A tryptophan, set in a helix near alanine, isoleucine and valine side chains, is the most distinctive residue of this site on an AB hydrolase-1 domain-containing protein. The designs were variants of a 73-residue minibinder. All structures and binding effects described here were inferred by computation, and none was observed experimentally.

Target sequence: MSNEPVSNGTIVLIHGLWMTPLSWEYWISSLKSKGYTVLAPGWPGVDDRTPQQIRDDPKPMANKSIDEICDHYTEIITRLPEPPIIIGHSFGGLFVQILLSRGLGSAGIAICPANPAGVFALPLSTVRATLPVLSNPFDYESTVKISESEFRYCFGNTVSEEESKALYDRYSIPSIAHVLWQGAIGGIVHPKGVLHVDFGKSDRAPLLLISGSKDHVVPPQTVKKEMKAYQKGSGFVEYKEFEGRSHGIVNERGWEEVLEYALEFVKRDKSLA

Starting binder: RLTDEEYDAILDFLELMEADLDYAEENGLGDDSVFDDDDDDDDDDDDSVSIEELREYLNDFRRRLRRHRRRDR

In silico complex, binder last:
Amino acid sequence: MSNEPVSNGTIVLIHGLWMTPLSWEYWISSLKSKGYTVLAPGWPGVDDRTPQQIRDDPKPMANKSIDEICDHYTEIITRLPEPPIIIGHSFGGLFVQILLSRGLGSAGIAICPANPAGVFALPLSTVRATLPVLSNPFDYESTVKISESEFRYCFGNTVSEEESKALYDRYSIPSIAHVLWQGAIGGIVHPKGVLHVDFGKSDRAPLLLISGSKDHVVPPQTVKKEMKAYQKGSGFVEYKEFEGRSHGIVNERGWEEVLEYALEFVKRDKSLA
Amino acid sequence: RLTDEEYDAILDFLELMEADLDYAEENGLGDDSVFDDDDDDDDDDDDSVSIEELREYLNDFRRRLRRHRRRDR
């Protein structure tokens, strides 16, 4: 029992739409080297499959819901001996906010997060990123492919076409149509549903909201609206924008700076509590 | 299938998107968070979907959705 090395604690990494835990590969390696226990569980239906396995058979993801995904992470987190740091990207950043609102975690870092209920921002780039992949609503319970050009607009807009293709080939998977539509309309039709976040929760764990200035999917003005919603409450929240970074911020050049900022946030926050 | 409530919610969301396109055109925007995407020199916005193309997507989507709704009934 006492023979095990002392960990710096547990970090749970939550991937976004179009991605798997592989998108966290550089973070996992770096955080483990710093003495953290790192968990990066895939969404239900993604699980521990490679991107190629998922592209070959996306059916296990079909009709999974945000409710199921958040319950999955809740089960993982509540079984840990101590509350983890929760870090999420894109839809995973929305899930961080939902999980913190449920009272989970010791700190949350939401990177380029999708919107919770009550935060409406559809800037032109977000419509451009979203509308083409919503073109198939008749199969609401299916998966939706992302094309290389759609991926480049969303994740590869700060790198060369060749680099964007390499990212696409390595990381991308089809999306879950149900999750996409829940994100788009769930906060409108069910404002107290799964996308509900108690922005005013006074005992919420500290939250860091991160944006990239070149993010086409969730641009800075969207994340600033979320920041404003939290600022009316008493829970600790911080906003950080990284200049020149896209929605693909977690694994494009300079990802180390983002990781270090997140860790410094966590360390400062614990000293203040 | 989709329920009537889900059809209505999707149609409402498409109206919100169309309103944002209308706002962008009327105001020459860019403006709220005009990305350097309006700068064509280094960006790939020549490959991006234009507002006109987005309206075509919306119109096609709306027509197909209403057609499917009638078939589902």

Each variant was made from the running best and compared with it. Residues numbered above 73 belong to the target, and the rest to the binder.

## Variant 1: Ala9Leu

Ala9Leu, in the binder's first helix, was predicted to impair binding. Neither this variant nor the starting design could be placed reliably on the target, so contacts could not explain the result. The starting design remained the running best.

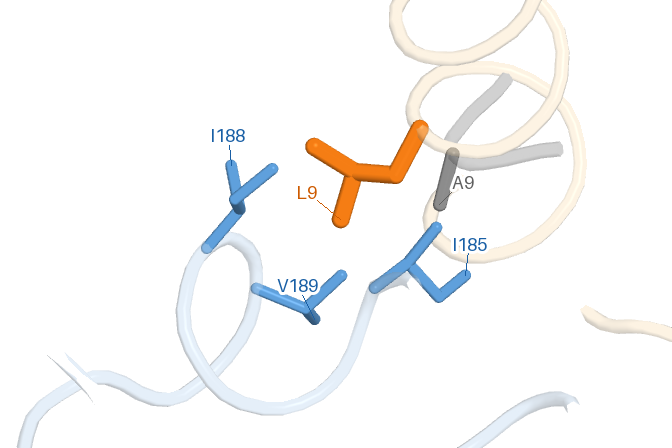
Ala9Leu near the target's Ile185, Ile188 and Val189, with the old side chain gray, the new one orange and target residues blue. Throughout, dashed lines are the polar contacts of just the one model drawn; the description keeps to bonds found in a majority of the models.

## Variant 2: Tyr57Met

Tyr57Met, in the third helix, outperformed the starting design in silico and became the running best. The binder now had a credible pose, with Met57 resting against the target's Pro132. A flexible, nonpolar methionine may have fitted the proline ring more easily than a rigid tyrosine.

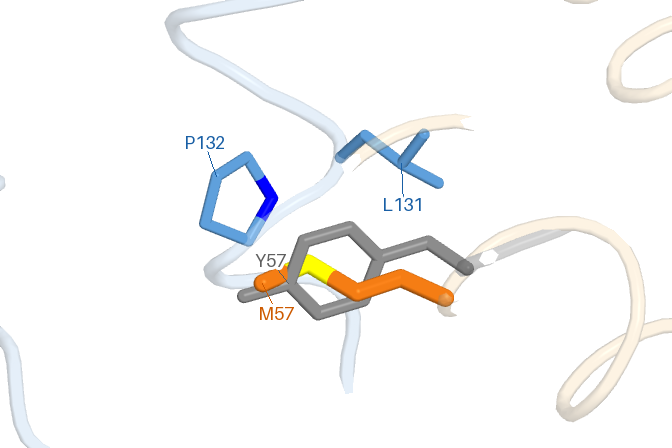
Tyr57Met beside the target's Leu131 and Pro132.

## Variant 3: Glu5Phe, Asp20Met, Asp39Arg

Together, Glu5Phe, Asp20Met and Asp39Arg left predicted binding about the same and were not kept. In the first helix, Phe5 leaned on the target's Val189, which glutamate had only grazed, while Met20 gave up aspartate's contact with Val127 and merely brushed Leu122. Loop position 39 had no lasting partner either way. Gains and losses may have cancelled.

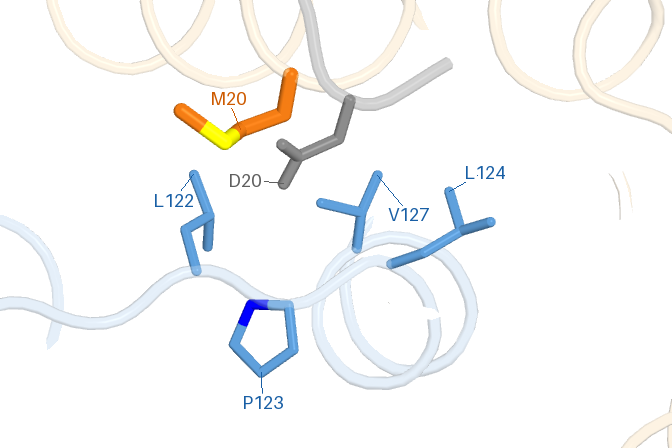
Asp20Met with the target's Leu122, Pro123, Leu124 and Val127.

## Variant 4: Ile10Met

Ile10Met, in the first helix, was expected to enhance affinity and was carried forward. Methionine kept isoleucine's contacts with the target's Trp181 and Ile185 but let go of Pro137. Nearby, Leu2 reached Trp181, and Glu6 met Ile185 and hydrogen-bonded to Tyr140. Tyr7 left Phe138, Met17 left Thr130, and Asp47 was no longer near the like-charged Glu161. An unbranched side chain perhaps let the helix settle better around the tryptophan.

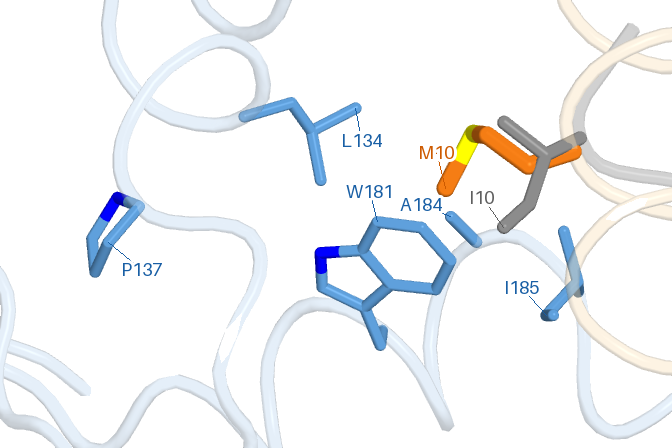
Ile10Met among the target's Pro137, Trp181 and Ile185.

## Variant 5: Met17Ile

Met17Ile made little difference to expected affinity, so Met17 stayed. From the first helix, methionine had touched the target's Leu122, Val127 and Leu131; the shorter isoleucine reached only the last two, and Glu6 lost its hydrogen bond to Tyr140. This nonpolar patch apparently accepted either shape.

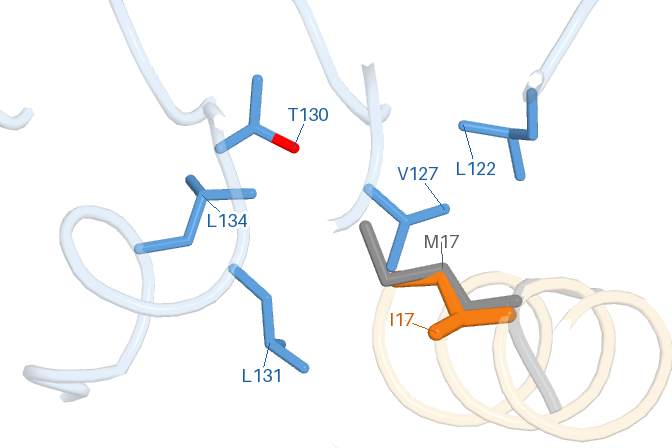
Met17Ile facing the target's Leu122, Val127 and Leu131.

## Variant 6: Phe13Glu

Phe13Glu was predicted to impair binding severely and was discarded. The first-helix phenylalanine had nestled among the target's Phe120, Leu122, Ala184 and Ile185, and with glutamate no dependable pose remained. Those nonpolar side chains offer a carboxylate nothing to replace the water it sheds, which probably explained the loss.

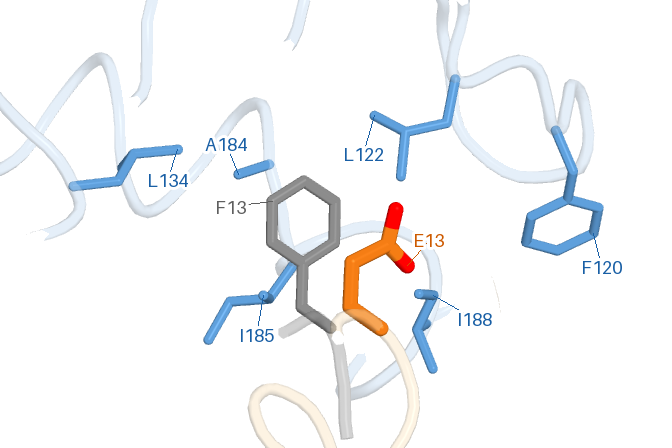
Phe13Glu amid the target's Phe120, Leu122, Ala184 and Ile185.

## Variant 7: Met17Leu, Asp37Tyr, Phe61Gln

Combining Met17Leu, Asp37Tyr and Phe61Gln gave a variant that badly underperformed in silico, had no clear placement and was dropped. Met17 had covered its nonpolar patch, loop residue Asp37 had lain against the target's Lys214, and third-helix Phe61 had spanned Leu131, Leu134, Ser135 and Phe138. A polar glutamine on that largely greasy surface was a plausible cause, but no edit was tested alone.

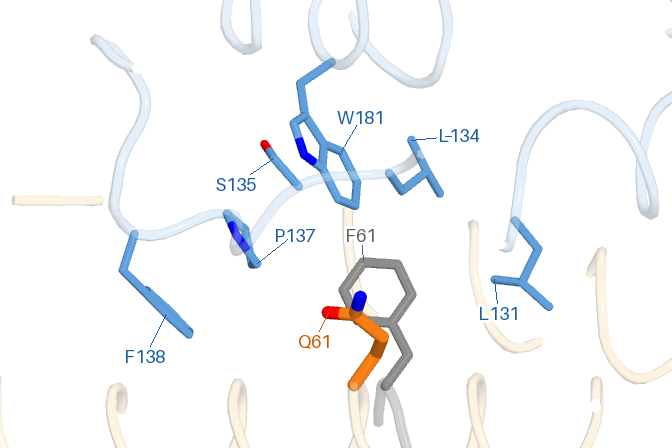
Phe61Gln with the target's Leu131, Leu134, Ser135 and Phe138.

## Variant 8: Ala9Ser, Arg64Lys, Leu65Trp

Affinity was expected to fall sharply with Ala9Ser, Arg64Lys and Leu65Trp, and none was retained. Ala9 had touched the target's Ile185. In the third helix, Arg64 had hydrogen-bonded to the Ser135 backbone and lain along Phe138, while Leu65 had contacted Phe138 and Trp181. The pose became uncertain, possibly through crowding by the new tryptophan or added polarity at position 9.

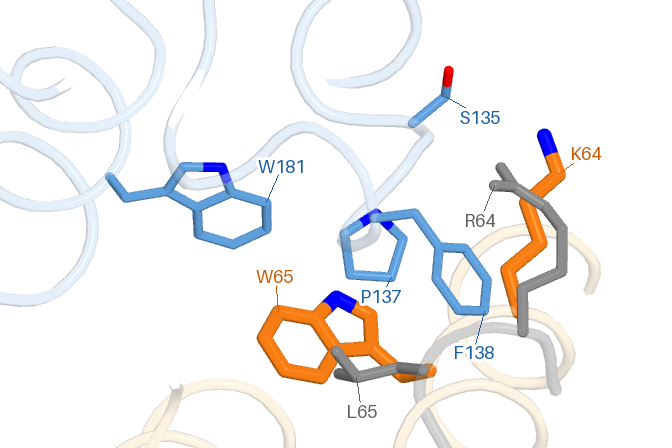
Arg64Lys and Leu65Trp near the target's Ser135, Pro137, Phe138 and Trp181.

## Variant 9: Leu29Arg, Asp43Asn, Arg64Leu

Leu29Arg, Asp43Asn and Arg64Leu performed on a par with the running best in silico and were set aside. Loop position 29 stayed free of the target, and second-helix Asn43 lost aspartate's faint contact with Glu161. Leu64 gave up the hydrogen bond to Ser135 but lay against Asn136 and Phe138, suggesting that the bond was dispensable.

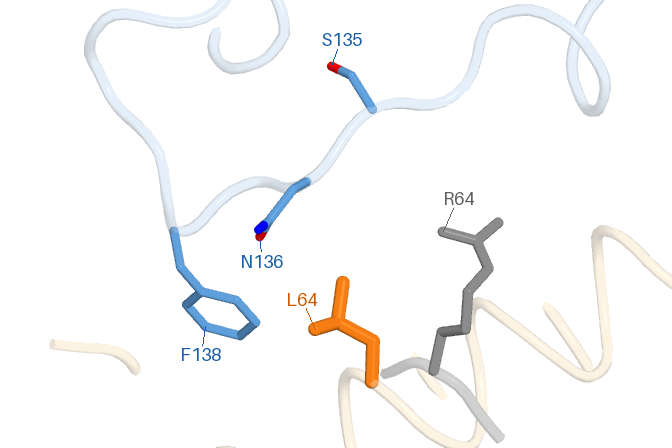
Arg64Leu beside the target's Ser135, Asn136 and Phe138.

## Variant 10: Glu6Gly, Leu54Lys

The pair Glu6Gly and Leu54Lys was predicted to impair binding greatly, left the pose unresolved and was rejected. Glycine removed the side chain that had engaged the target's Tyr140 and Ile185, and it tends to destabilize helices. In the third helix, lysine put a positive charge where leucine had rested against Arg128. Either edit could have been responsible.

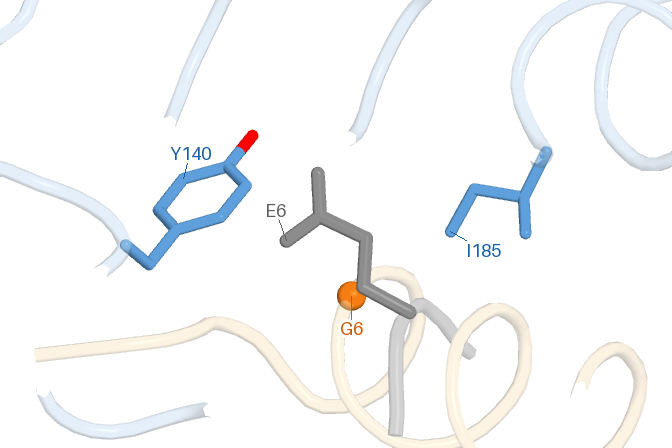
Glu6Gly with the target's Tyr140 and Ile185.

## Variant 11: Glu5Asp, Arg64Glu

With Glu5Asp and Arg64Glu, expected affinity hardly moved, and the running best stood. Position 5 still only skimmed the target's Val189. Glu64 lost the Ser135 hydrogen bond and most of the contact with Phe138, although Asp20 met Val127 and Leu54 met Leu131. Tolerance of a charge reversal again suggested that arginine was not essential.

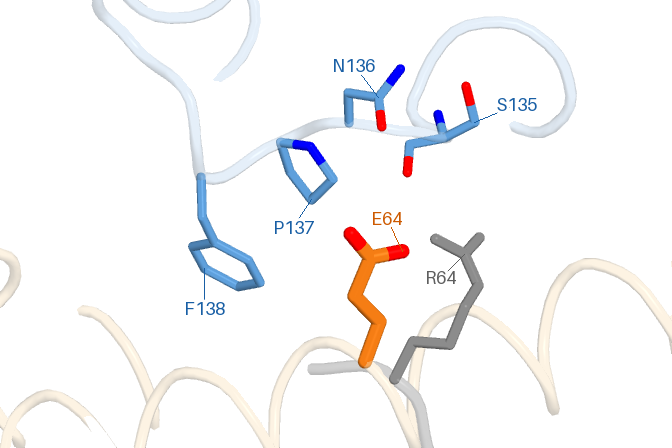
Arg64Glu near the target's Ser135, Asn136, Pro137 and Phe138.

## Variant 12: Leu58Phe

Leu58Phe underperformed by a wide margin in silico and was not adopted. This third-helix leucine had only brushed the target's Leu131, yet phenylalanine left the binder without a trustworthy pose. So light a contact could not explain the result; the ring may have disturbed the binder's own core.

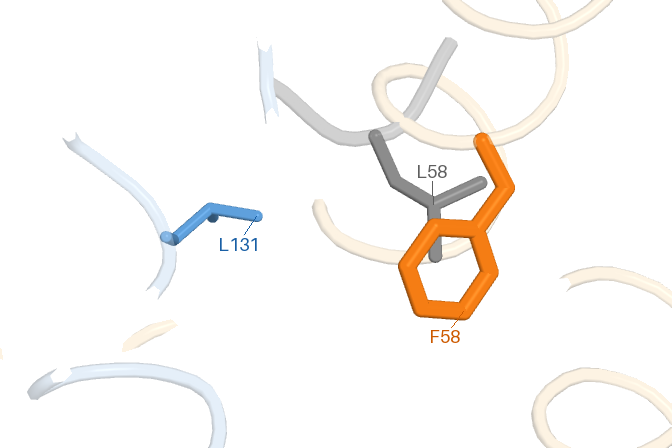
Leu58Phe next to the target's Leu131.

## Variant 13: Leu2Met, Phe13Glu, Asp45Phe

Leu2Met, Phe13Glu and Asp45Phe were together expected to reduce affinity drastically, and were discarded with no convincing pose. Leu2, in the N-terminal loop, had touched the target's Tyr140 and Trp181, and second-helix Asp45 had sat near the like-charged Glu161. Phe13Glu alone had already caused a large predicted loss, so little could be learned about its companions.

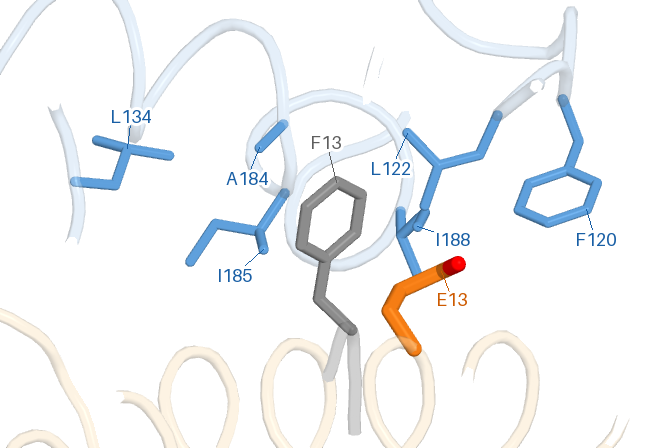
Phe13Glu with the target's Phe120, Leu122, Ala184 and Ile185.

## Variant 14: Val49Pro, Phe61Leu

Val49Pro with Phe61Leu was predicted to improve binding, and both entered the running best. The loop proline lost valine's glancing contact with the target's Arg128. Leu61 kept Leu134, Ser135 and Phe138 but traded Leu131 for Trp181. As the binder shifted, Met10 gained Tyr140, Asp20 gained Val127 and Leu54 gained Leu131, while Leu2 left Trp181 and Glu6 left Tyr140 and Ile185. A smaller nonpolar side chain or a stiffer loop may have helped.

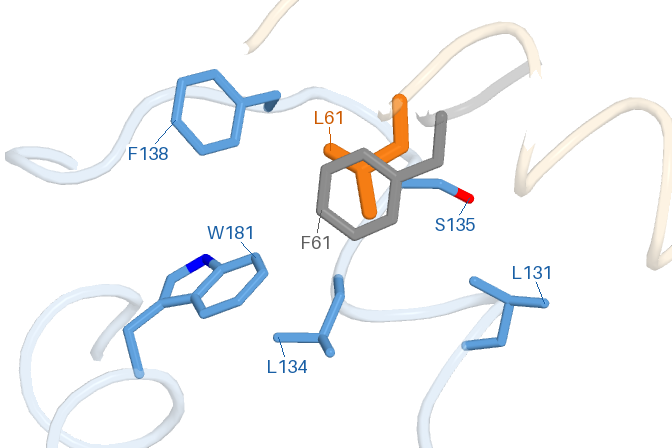
Phe61Leu among the target's Leu131, Leu134, Ser135, Phe138 and Trp181.

## Variant 15: Leu54Ser

Leu54Ser was expected to reduce affinity, so leucine was retained. It had covered the target's Leu131 and Pro132, whereas serine only grazed Arg128 and Leu131. The binder moved and Leu21 reached Val127, but this apparently did not repay the lost nonpolar cover.

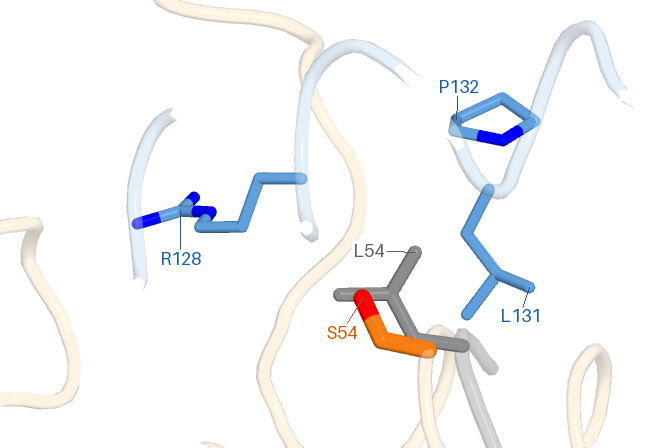
Leu54Ser with the target's Arg128, Leu131 and Pro132.

## Variant 16: Leu58Val

Leu58Val underperformed in silico and was dropped. Both side chains contacted the target's Leu131, but the pose changed, with Leu61 leaving Phe138 and Leu65 meeting Pro137. Since both larger and smaller replacements had fared worse, leucine's shape probably helped to seat the third helix.

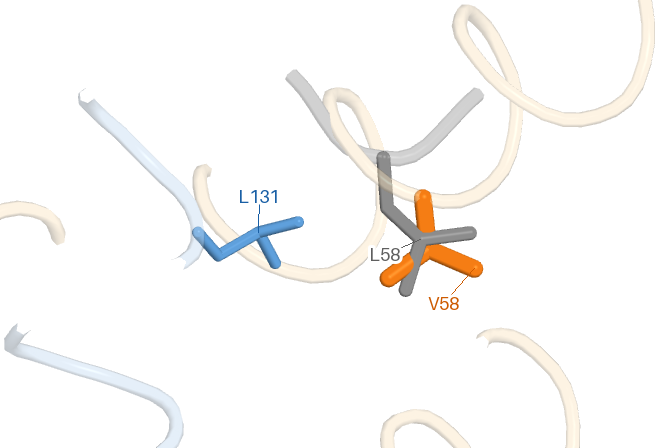
Leu58Val beside the target's Leu131.

## Variant 17: Leu2Ile, Ser48Gly, His68Leu

Leu2Ile, Ser48Gly and His68Leu were jointly predicted to improve binding and were kept. Ile2 preserved the contact with the target's Tyr140. Loop residue Gly48 lost serine's hydrogen bond to Arg128, only skimming it and Tyr153. In the third helix, Leu68 added Pro137 to histidine's contact with Phe138, a sensible match for two nonpolar rings.

The binder also repositioned. Arg1 made a backbone hydrogen bond to Glu141, Glu6 regained Ile185 and Ala9 reached Ile188, while Leu54 left Pro132, Leu58 left Leu131 and Leu61 left Phe138. No single edit could be credited.

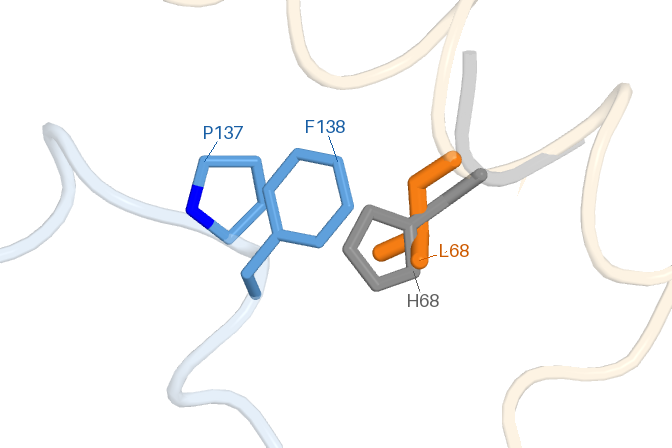
His68Leu against the target's Pro137 and Phe138.

## What the predictions favored

Variant 17 was the best overall, carrying Leu2Ile, Ile10Met, Ser48Gly, Val49Pro, Tyr57Met, Phe61Leu and His68Leu. It far outperformed the starting design in silico and had a confidently modelled interface.

Final binder: RITDEEYDAMLDFLELMEADLDYAEENGLGDDSVFDDDDDDDDDDDDGPSIEELREMLNDLRRRLRRLRRRDR

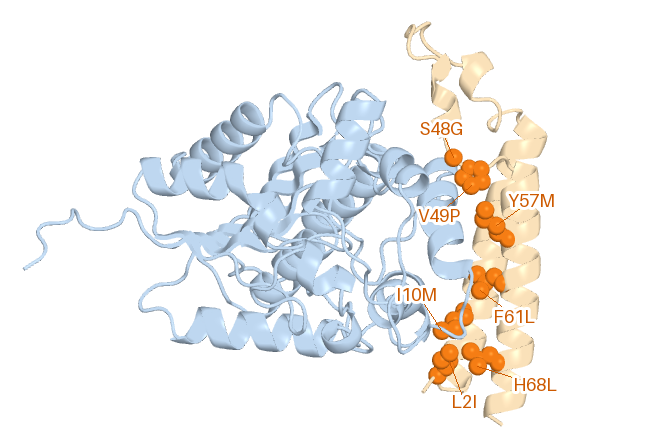
The final complex, with the target pale blue, the binder pale orange and side chains that differ from the start as orange spheres.

The predictions favored two helices presenting nonpolar side chains to the target. On the first, these were methionine at 10 against Tyr140, Trp181 and Ile185, phenylalanine at 13 against Leu122, Ala184 and Ile185, and methionine or isoleucine at 17 over Val127 and Leu131. A small alanine at 9 faced Ile185 and Ile188. On the third helix, Leu54 and Met57 covered Leu131, with Met57 also on Pro132. Leu61 reached Leu134 and Trp181, and Leu65 and Leu68 lay against Pro137, with Leu68 also on Phe138.

Around this core, the binder's Asp32, Asp37 and Asp46 formed modelled salt bridges with the target's Arg128, Lys214 and Arg152, though none was tested alone. Positions 5 and 64 appeared tolerant.

The predictions argued against a negative charge at 13, a small polar residue at 54, leucine in place of Ala9, and either enlarging or shrinking Leu58. Glycine at 6, lysine at 54, glutamine at 61 and tryptophan at 65 were also suspect, but only as parts of combined edits.